The target was a DH domain-containing protein from Clupeocephala.

Target sequence: MHMFEVLTSEASYVRSLRVLNEHFLESRELEEVLIIRDRKTLFSNVLRVLEVSESFLMALENRKEESLVFSDICDIIHFHAQHNFPVYIDYVRNQIYQDKTYTSLMKTNVDFATVITRLQESPQCQRLPFMSFLLLPFQRITRIKILIEVRGIMVTVVVVGRCDVDYKGV

Starting nanobody, numbered sequentially: EVKLVESGGGLVQPGGSLRLSCAASGSTSSILLMGWYRQTPGKQRDLVADIYLFGTTDYGDSVKGRFTISRDNTKNTVYLQMNSLKPEDTAVYYCYGVNVNLKAYWGQGTQVTVSS

Modelled complex:
Amino acid sequence: MHMFEVLTSEASYVRSLRVLNEHFLESRELEEVLIIRDRKTLFSNVLRVLEVSESFLMALENRKEESLVFSDICDIIHFHAQHNFPVYIDYVRNQIYQDKTYTSLMKTNVDFATVITRLQESPQCQRLPFMSFLLLPFQRITRIKILIEVRGIMVTVVVVGRCDVDYKGV
Amino acid sequence: EVKLVESGGGLVQPGGSLRLSCAASGSTSSILLMGWYRQTPGKQRDLVADIYLFGTTDYGDSVKGRFTISRDNTKNTVYLQMNSLKPEDTAVYYCYGVNVNLKAYWGQGTQVTVSS
């Protein structure tokens, strides 16, 4: 049950990252009201985050198609944690600067404030404000980190490249 | 290094309220996320609530509308106001924090028991 939830929640998360990229980052209106430095600080390495998250989602989807027993995904989770956490750490370390830059722009740049308020009202944003999208990578990687720590996935998976998600200290 | 200390647990009747506190000490300026997980015997820890440095909150589905998380950044303390408590809320409640390097810190836990 919980392993299928990893797939569905990753799919939802990737969809939201695509909204962040396509609706906000690629917006000409938003680009026209930002200097290059502010745009880079606001969006950080979000394209790298999207790339590694799409790879993780693809691996999960392929495993679902290969097996009727979807509980065997701990090798995929382990790989993601070992190889993609550095991308997320880079994103998280920048989050203070994202917040500072956003706060400053909302106070001092009327054109930015007007554009961002209109963009986040779009139906594809599902009532989430822009800063909630920027927080999603930190939220997501924290949930994966907790899953690994609490359920012992890392220790069990490394032994044979297979997963025992029911291994609760047995 | 960061140390988390919970307080405020105890025994309460169904429908009652409790307020949990968690104080962080040490290198707390790097803590971006603080919150609570809970664990019932024989089950995994589940998200109760957490709050980000800048005020965004997240809640587990079973506690939405009944629990409220808040944060005092000047005291490096997070609070969980638990209202309309049910027997199903009986658990050990663990404070946790996450820093800029994705390092997680856990408290020792505080028991909350909802029983008549």
């Amino acid at each position: 049950m919980h392993m299928f939830e990893v797939l569905t929640s990753e799919a939802s998360y990737v969809r939201s990252l695509r909204v962040l990229n396509e609706h906000f980052l690629e917006s000409r209106e938003l680009e026209e009201v930002l200097i290059i430095r502010d745009r880079k600080t606001l969006f950080s390495n979000v394209l790298r985050v999207l790339e590694v998250s799409e790879s993780f989602l693809m691996a999960l989807e392929n495993r679902k198609e290969e097996s009727l027993v979807f509980s065997d995904i701990c090798d995929i989770i382990h790989f993601h944690a070992q190889h993609n956490f550095p991308v997320y750490i880079d994103y998280v370390r920048n989050q203070i600067y994202q917040d500072k830059t956003y706060t400053s722009l909302m106070k001092t740049n009327v054109d930015f404030a007007t554009v961002i308020t209109r963009l986040q009202e779009s139906p594809q944003c599902q009532r989430l404000p822009f800063m909630s999208f920027l927080l999603l990578p930190f939220q997501r990687i924290t949930r994966i980190k907790i899953l690994i720590e609490v359920r012992g996935i890392m220790v069990t998976v490394v032994v044979v490249g297979r997963c025992d998600v029911d291994y609760k200290g047995v | 290094e960061v140390k988390l200390v919970e307080s405020g647990g105890g025994l309460v009747q169904p429908g009652g309220s409790l307020r949990l506190s968690c104080a962080a000490s040490g290198s707390t300026s790097s803590i971006l996320l603080m919150g609570w997980y809970r664990q019932t015997p024989g089950k995994q820890r589940d998200l109760v609530a957490d709050i980000y440095l800048f005020g965004t909150t997240d809640y587990g589905d079973s506690v939405k509308g009944r629990f409220t998380i808040s944060r005092d950044n000047t005291k490096n303390t997070v609070y969980l106001q638990m209202n309309s408590l049910k027997p199903e809320d009986t658990a050990v409640y663990y404070c946790y924090g996450v820093n800029v390097n994705l390092k997680a810190y856990w408290g020792q836990g505080t028991q909350v028991t909802v029983s008549s």

Every structure and every effect on binding described here came from computation rather than experiment.

Step 1 made p.Tyr96Phe in the binder's CDR3, where the tyrosine lay against target Ile146. The substitution was computed to be neutral and was not kept. Phenylalanine held the same contact, suggesting that the ring mattered more than its hydroxyl.

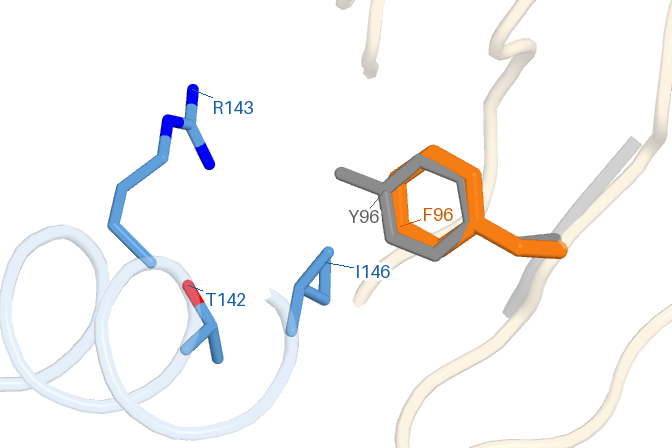
Binder p.Tyr96Phe, with the old side chain gray, the new one orange, and target Thr142, Arg143 and Ile146 blue. Only one of the repeated predictions is pictured each time, with dashes for its possible hydrogen bonds; only those that persist from model to model count as bonds in the text.

Step 2, p.Leu33Arg, replaced a CDR1 leucine resting on target Phe138 and Thr142. It was computed to be unfavorable. Arginine still met Phe138 and hydrogen-bonded to Thr142, but binder Leu102 lost contact with Phe138. A charge may have been poorly suited to this largely nonpolar patch.

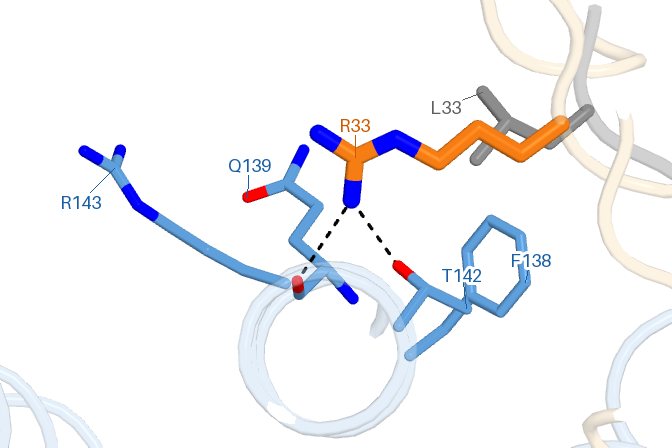
Binder p.Leu33Arg beside target Phe138, Gln139, Thr142 and Arg143.

Step 3 introduced p.Phe54Gln/p.Val100Lys. The CDR2 phenylalanine had leaned on target Ile96 and Asp99, while the CDR3 valine only grazed target Ile89, Val92 and Arg93. Computed to be favorable, the pair entered the working design. Gln54 made only faint contacts, whereas Lys100 lay along target Arg93. Either that longer reach or the removal of a ring from beside an aspartate could have helped.

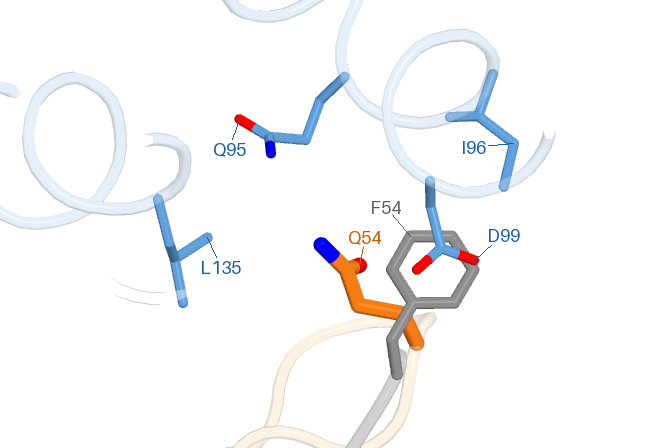
Binder p.Phe54Gln near target Gln95, Ile96, Asp99 and Leu135.

In step 4, p.Leu32Val/p.Ala104Gln changed a CDR1 leucine on target Phe138 and a CDR3 alanine that skimmed target Lys145, Ile146 and Glu149. The result was computed to be strongly unfavorable. Val32 retained its contact and Gln104 pressed against target Lys145 and Ile146, but binder Leu33 and Leu102 both lost target Phe138. Either size change may have disturbed the neighboring packing.

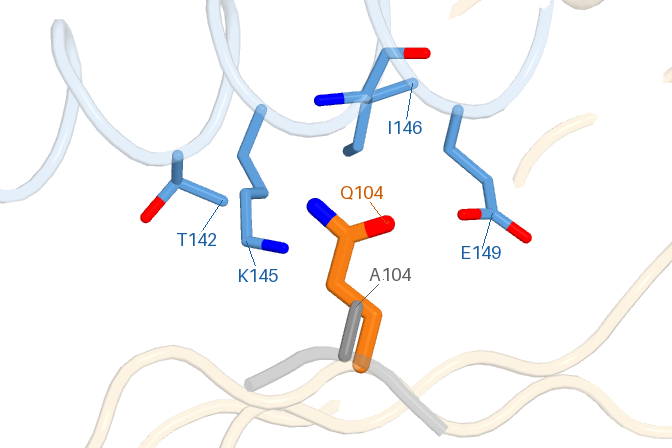
Binder p.Ala104Gln with target Thr142, Lys145, Ile146 and Glu149.

Step 5, p.Leu32Met/p.Leu33Lys, replaced both CDR1 leucines on target Phe138, the second of which also touched target Thr142. The combination was computed to be unfavorable. Met32 additionally reached target Gln95, and Lys33 hydrogen-bonded to target Thr142. As with arginine, that bond may not have repaid the cost of a charge, although methionine's share was unresolved.

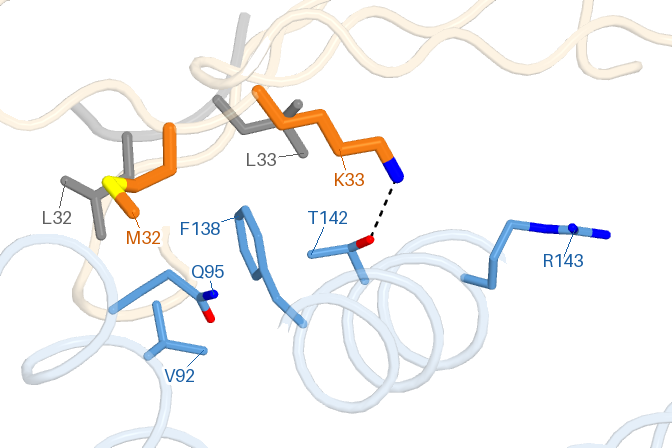
Binder p.Leu32Met/p.Leu33Lys near target Val92, Gln95, Phe138 and Thr142.

Step 6 made p.Val98Leu/p.Asn101Leu in CDR3, where the valine brushed target Phe138 and Thr142 and the asparagine hydrogen-bonded to target Arg93. This was computed to be unfavorable. Leu98 settled on target Thr142, but Leu101 scarcely reached target Ile89. Losing the hydrogen bond, which a leucine side chain cannot make, was a plausible cause.

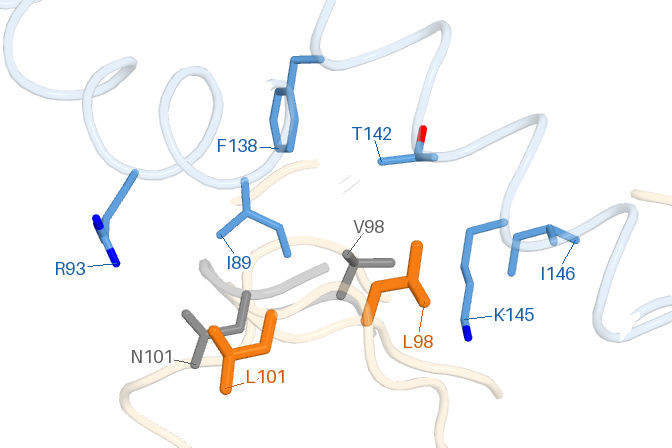
Binder p.Val98Leu/p.Asn101Leu with target Ile89, Arg93, Phe138 and Thr142.

Step 7, p.Asp50Ser/p.Ala104Pro, altered a CDR2 aspartate salt-bridged to target Arg143 and the alanine near target Lys145, Ile146 and Glu149. Together they were computed to be unfavorable. Ser50 had no lasting contact, and Pro104 rested on target Lys145. The missing charge pair probably hurt, though proline could also have strained the backbone.

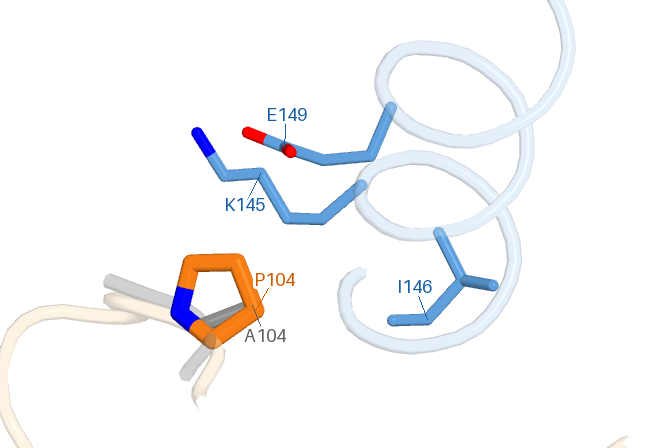
Binder p.Ala104Pro beside target Lys145, Ile146 and Glu149.

In step 8, p.Val98Ile alone replaced the valine lying loosely by target Phe138 and Thr142. It was computed to be favorable and joined the working design. Isoleucine made firm contact with Thr142, its extra carbon apparently filling a small gap.

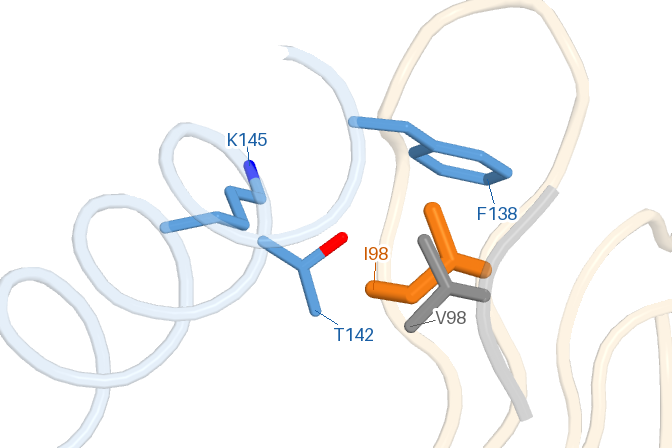
Binder p.Val98Ile near target Phe138, Thr142 and Lys145.

Step 9 introduced p.Tyr52Leu/p.Leu102Ile. The CDR2 tyrosine had covered target Leu135, Phe138 and Gln139, and the CDR3 leucine had sat among target Phe85, Ile89, Val92 and Ile141. The pair was computed to be strongly unfavorable. Leu52 held only target Phe138, while Ile102 traded target Val92 for Tyr88 and Lys145. Reduced aromatic coverage, a differently branched side chain in the hydrophobic pocket, or both could have been responsible.

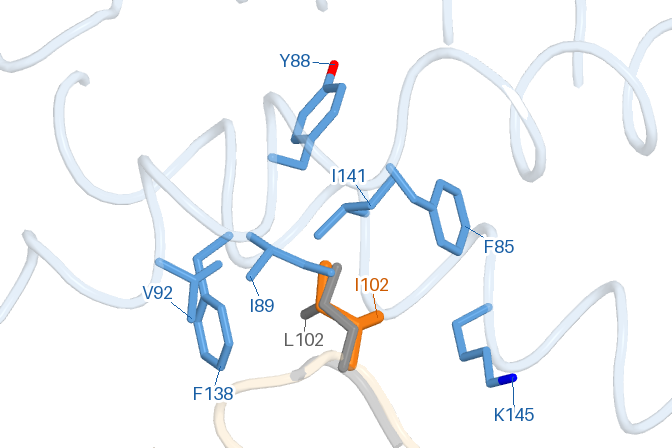
Binder p.Leu102Ile among target Phe85, Tyr88, Ile89, Val92 and Ile141.

Step 10, p.Gln54Ile/p.Ala104Ser, changed the glutamine just touching target Ile96 and Asp99 and the alanine, by then against target Lys145. Both were carried forward after the combination was computed to be favorable. Ile54 contacted target Gln95 and Asp99, and Ser104 stayed on target Lys145 while hydrogen-bonding to target Glu149. Backbone hydrogen bonds also linked binder Lys100 to target Arg93 and binder Leu102 to target Lys145. A small hydroxyl may have helped seat CDR3, but its effect was not separated from isoleucine's.

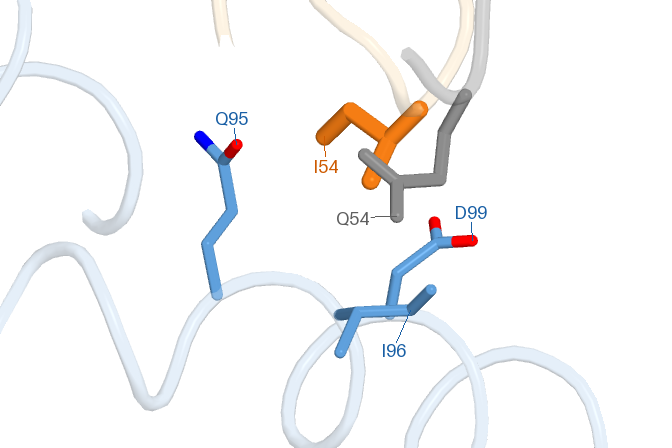
Binder p.Gln54Ile with target Gln95, Ile96 and Asp99.

Step 11 made p.Ile98Phe at the residue resting on target Thr142. The effect was computed to be negligible, so isoleucine stayed. The ring extended to target Lys145 and Ile146 as well, implying that the site had room for more bulk but gained little from it.

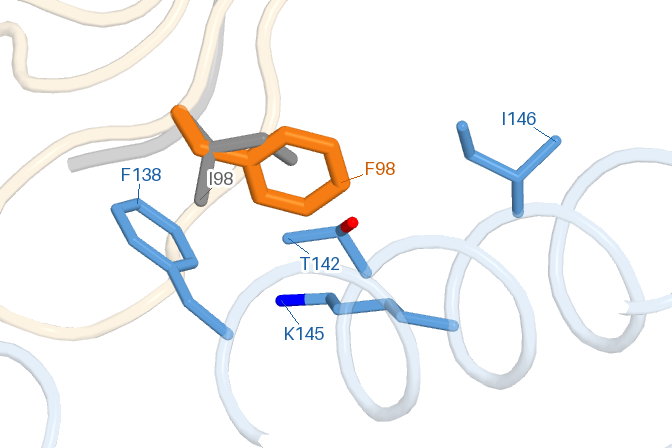
Binder p.Ile98Phe beside target Phe138, Thr142, Lys145 and Ile146.

In step 12, p.Tyr96Ala/p.Leu102Phe replaced the tyrosine on target Ile146 and the leucine enclosed by target Phe85, Tyr88, Ile89, Val92 and Ile141. This was computed to be strongly unfavorable. Ala96 had no steady partner, and Phe102 kept the backbone hydrogen bond but exchanged packing against target Tyr88 for Lys145. Removing one ring probably left a void, and adding the other may have crowded the pocket.

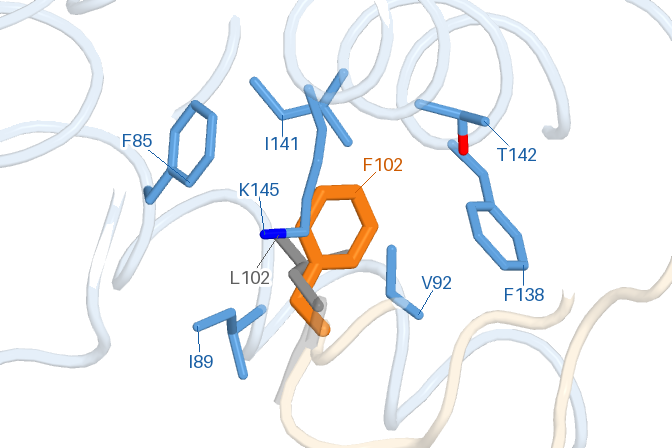
Binder p.Leu102Phe among target Phe85, Ile89, Val92, Ile141 and Lys145.

Step 13, p.Leu102Thr, changed only that pocket leucine. It was computed to be strongly unfavorable. Threonine retained just target Ile89 and Val92, and the backbone hydrogen bonds to target Lys145 and Arg93 disappeared. The shorter, polar side chain seemingly could neither fill the pocket nor hold the loop in place.

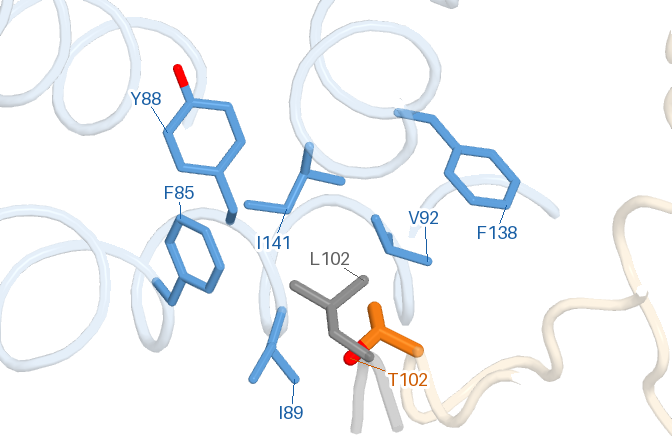
Binder p.Leu102Thr among target Phe85, Tyr88, Ile89, Val92 and Ile141.

Step 14 made p.Ser104Arg at the serine that touched target Lys145 and hydrogen-bonded to target Glu149. The substitution was computed to be strongly unfavorable. Arginine formed a salt bridge with Glu149, yet binder Leu33, Leu102 and Trp106 lost contact with target Phe138, Tyr88 and Ile146, respectively. Accommodating the long side chain likely cost more in packing than the charge pair returned.

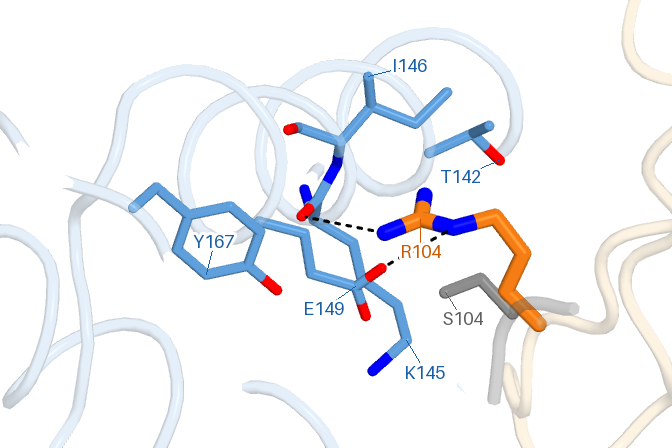
Binder p.Ser104Arg near target Lys145, Ile146, Glu149 and Tyr167.

Step 15, p.Thr56Ser/p.Tyr96Ser, replaced a CDR2 threonine on target Leu135 and the tyrosine on target Ile146. The outcome was computed to be unfavorable. Ser56 only brushed its partner, and Ser96 made no stable contact. This again suggested a need for the ring at binder position 96, though its removal was never tested alone.

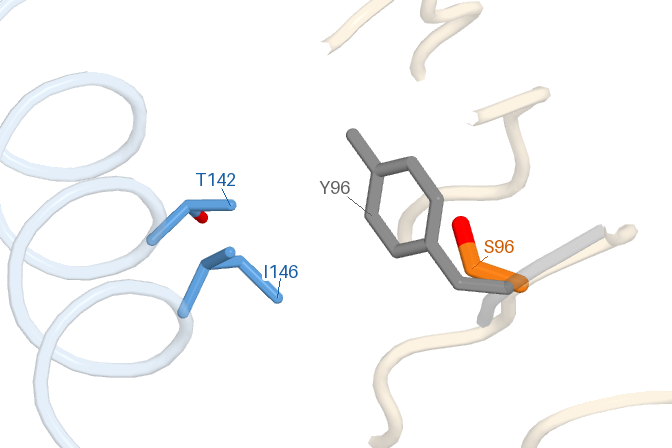
Binder p.Tyr96Ser with target Thr142 and Ile146.

In step 16, p.Leu32Gln/p.Ser104Asn altered the leucine on target Val92 and Phe138 and the serine at target Lys145 and Glu149. The pair was computed to be strongly unfavorable. Gln32 lost target Val92, and although Asn104 still hydrogen-bonded to target Glu149, the backbone bonds of binder Lys100 and Leu102 vanished. Extra bulk at 104 may have shifted CDR3, while an amide at 32 probably matched its hydrophobic surroundings poorly.

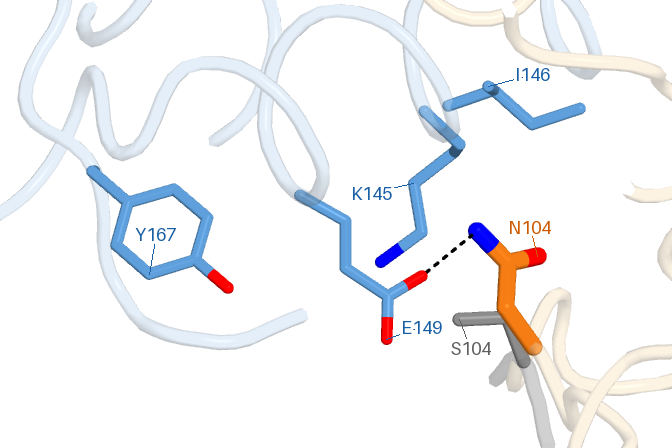
Binder p.Ser104Asn beside target Lys145, Ile146, Glu149 and Tyr167.

Step 17 introduced p.Tyr52Phe/p.Lys103Phe, at the tyrosine on target Leu135 and Phe138 and a CDR3 lysine that hardly met target Lys145. It was computed to be unfavorable. Phe52 added target Gln95 and Gln139, Phe103 remained peripheral, and binder Lys100 lost its backbone bond to target Arg93. That loss may have contributed, but the substituted residues' own contacts offered no explanation.

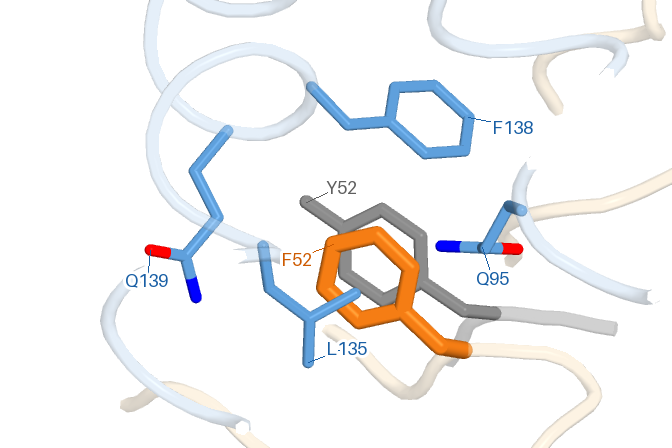
Binder p.Tyr52Phe near target Gln95, Leu135, Phe138 and Gln139.

Step 18, p.Asp58Glu, lengthened a CDR2 acid salt-bridged to target Arg143. Computed to be favorable, it was added to the working design. Glutamate preserved the bridge and also touched and hydrogen-bonded to target Gln139, presumably because one more methylene brought both partners within reach.

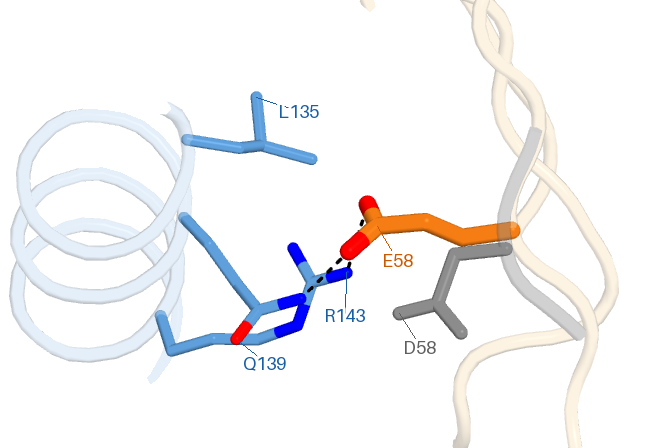
Binder p.Asp58Glu with target Leu135, Gln139 and Arg143.

The best design overall carried p.Phe54Ile/p.Asp58Glu/p.Val98Ile/p.Val100Lys/p.Ala104Ser. It was computed to be far more favorable than the starting nanobody, and its interface was predicted with confidence.

Final sequence: EVKLVESGGGLVQPGGSLRLSCAASGSTSSILLMGWYRQTPGKQRDLVADIYLIGTTEYGDSVKGRFTISRDNTKNTVYLQMNSLKPEDTAVYYCYGINKNLKSYWGQGTQVTVSS

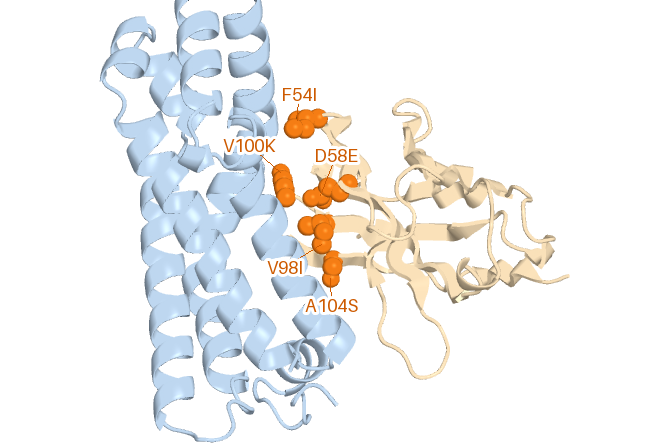
The final complex, with the target pale blue, the binder pale orange, and side chains differing from the start as orange spheres.

On this helical site, the predictions favored a closely fitted hydrophobic center. The clearest anchor was binder Leu102, in the pocket formed by target Phe85, Tyr88, Ile89, Val92 and Ile141. Around it, they favored binder leucines at 32 and 33 over target Phe138, tyrosine at 52 across target Leu135 and Phe138, an aromatic ring at 96 on target Ile146, and isoleucine or phenylalanine at 98 on target Thr142. Evidence for positions 32 and 52, like that for binder Ile54 and Lys100, came only from paired substitutions.

Among polar contacts, the predictions favored binder acids at 50 and 58 facing target Arg143, with glutamate at 58 also reaching target Gln139, asparagine at 101 for target Arg93, and a small serine at 104 for target Glu149, although 50 and 101 were never changed alone. They argued against positive charge at 33, a short polar residue at 102, small residues at 96, and side chains larger than serine at 104. A new hydrogen bond or salt bridge did not improve predicted binding when hydrophobic packing elsewhere was lost along with it.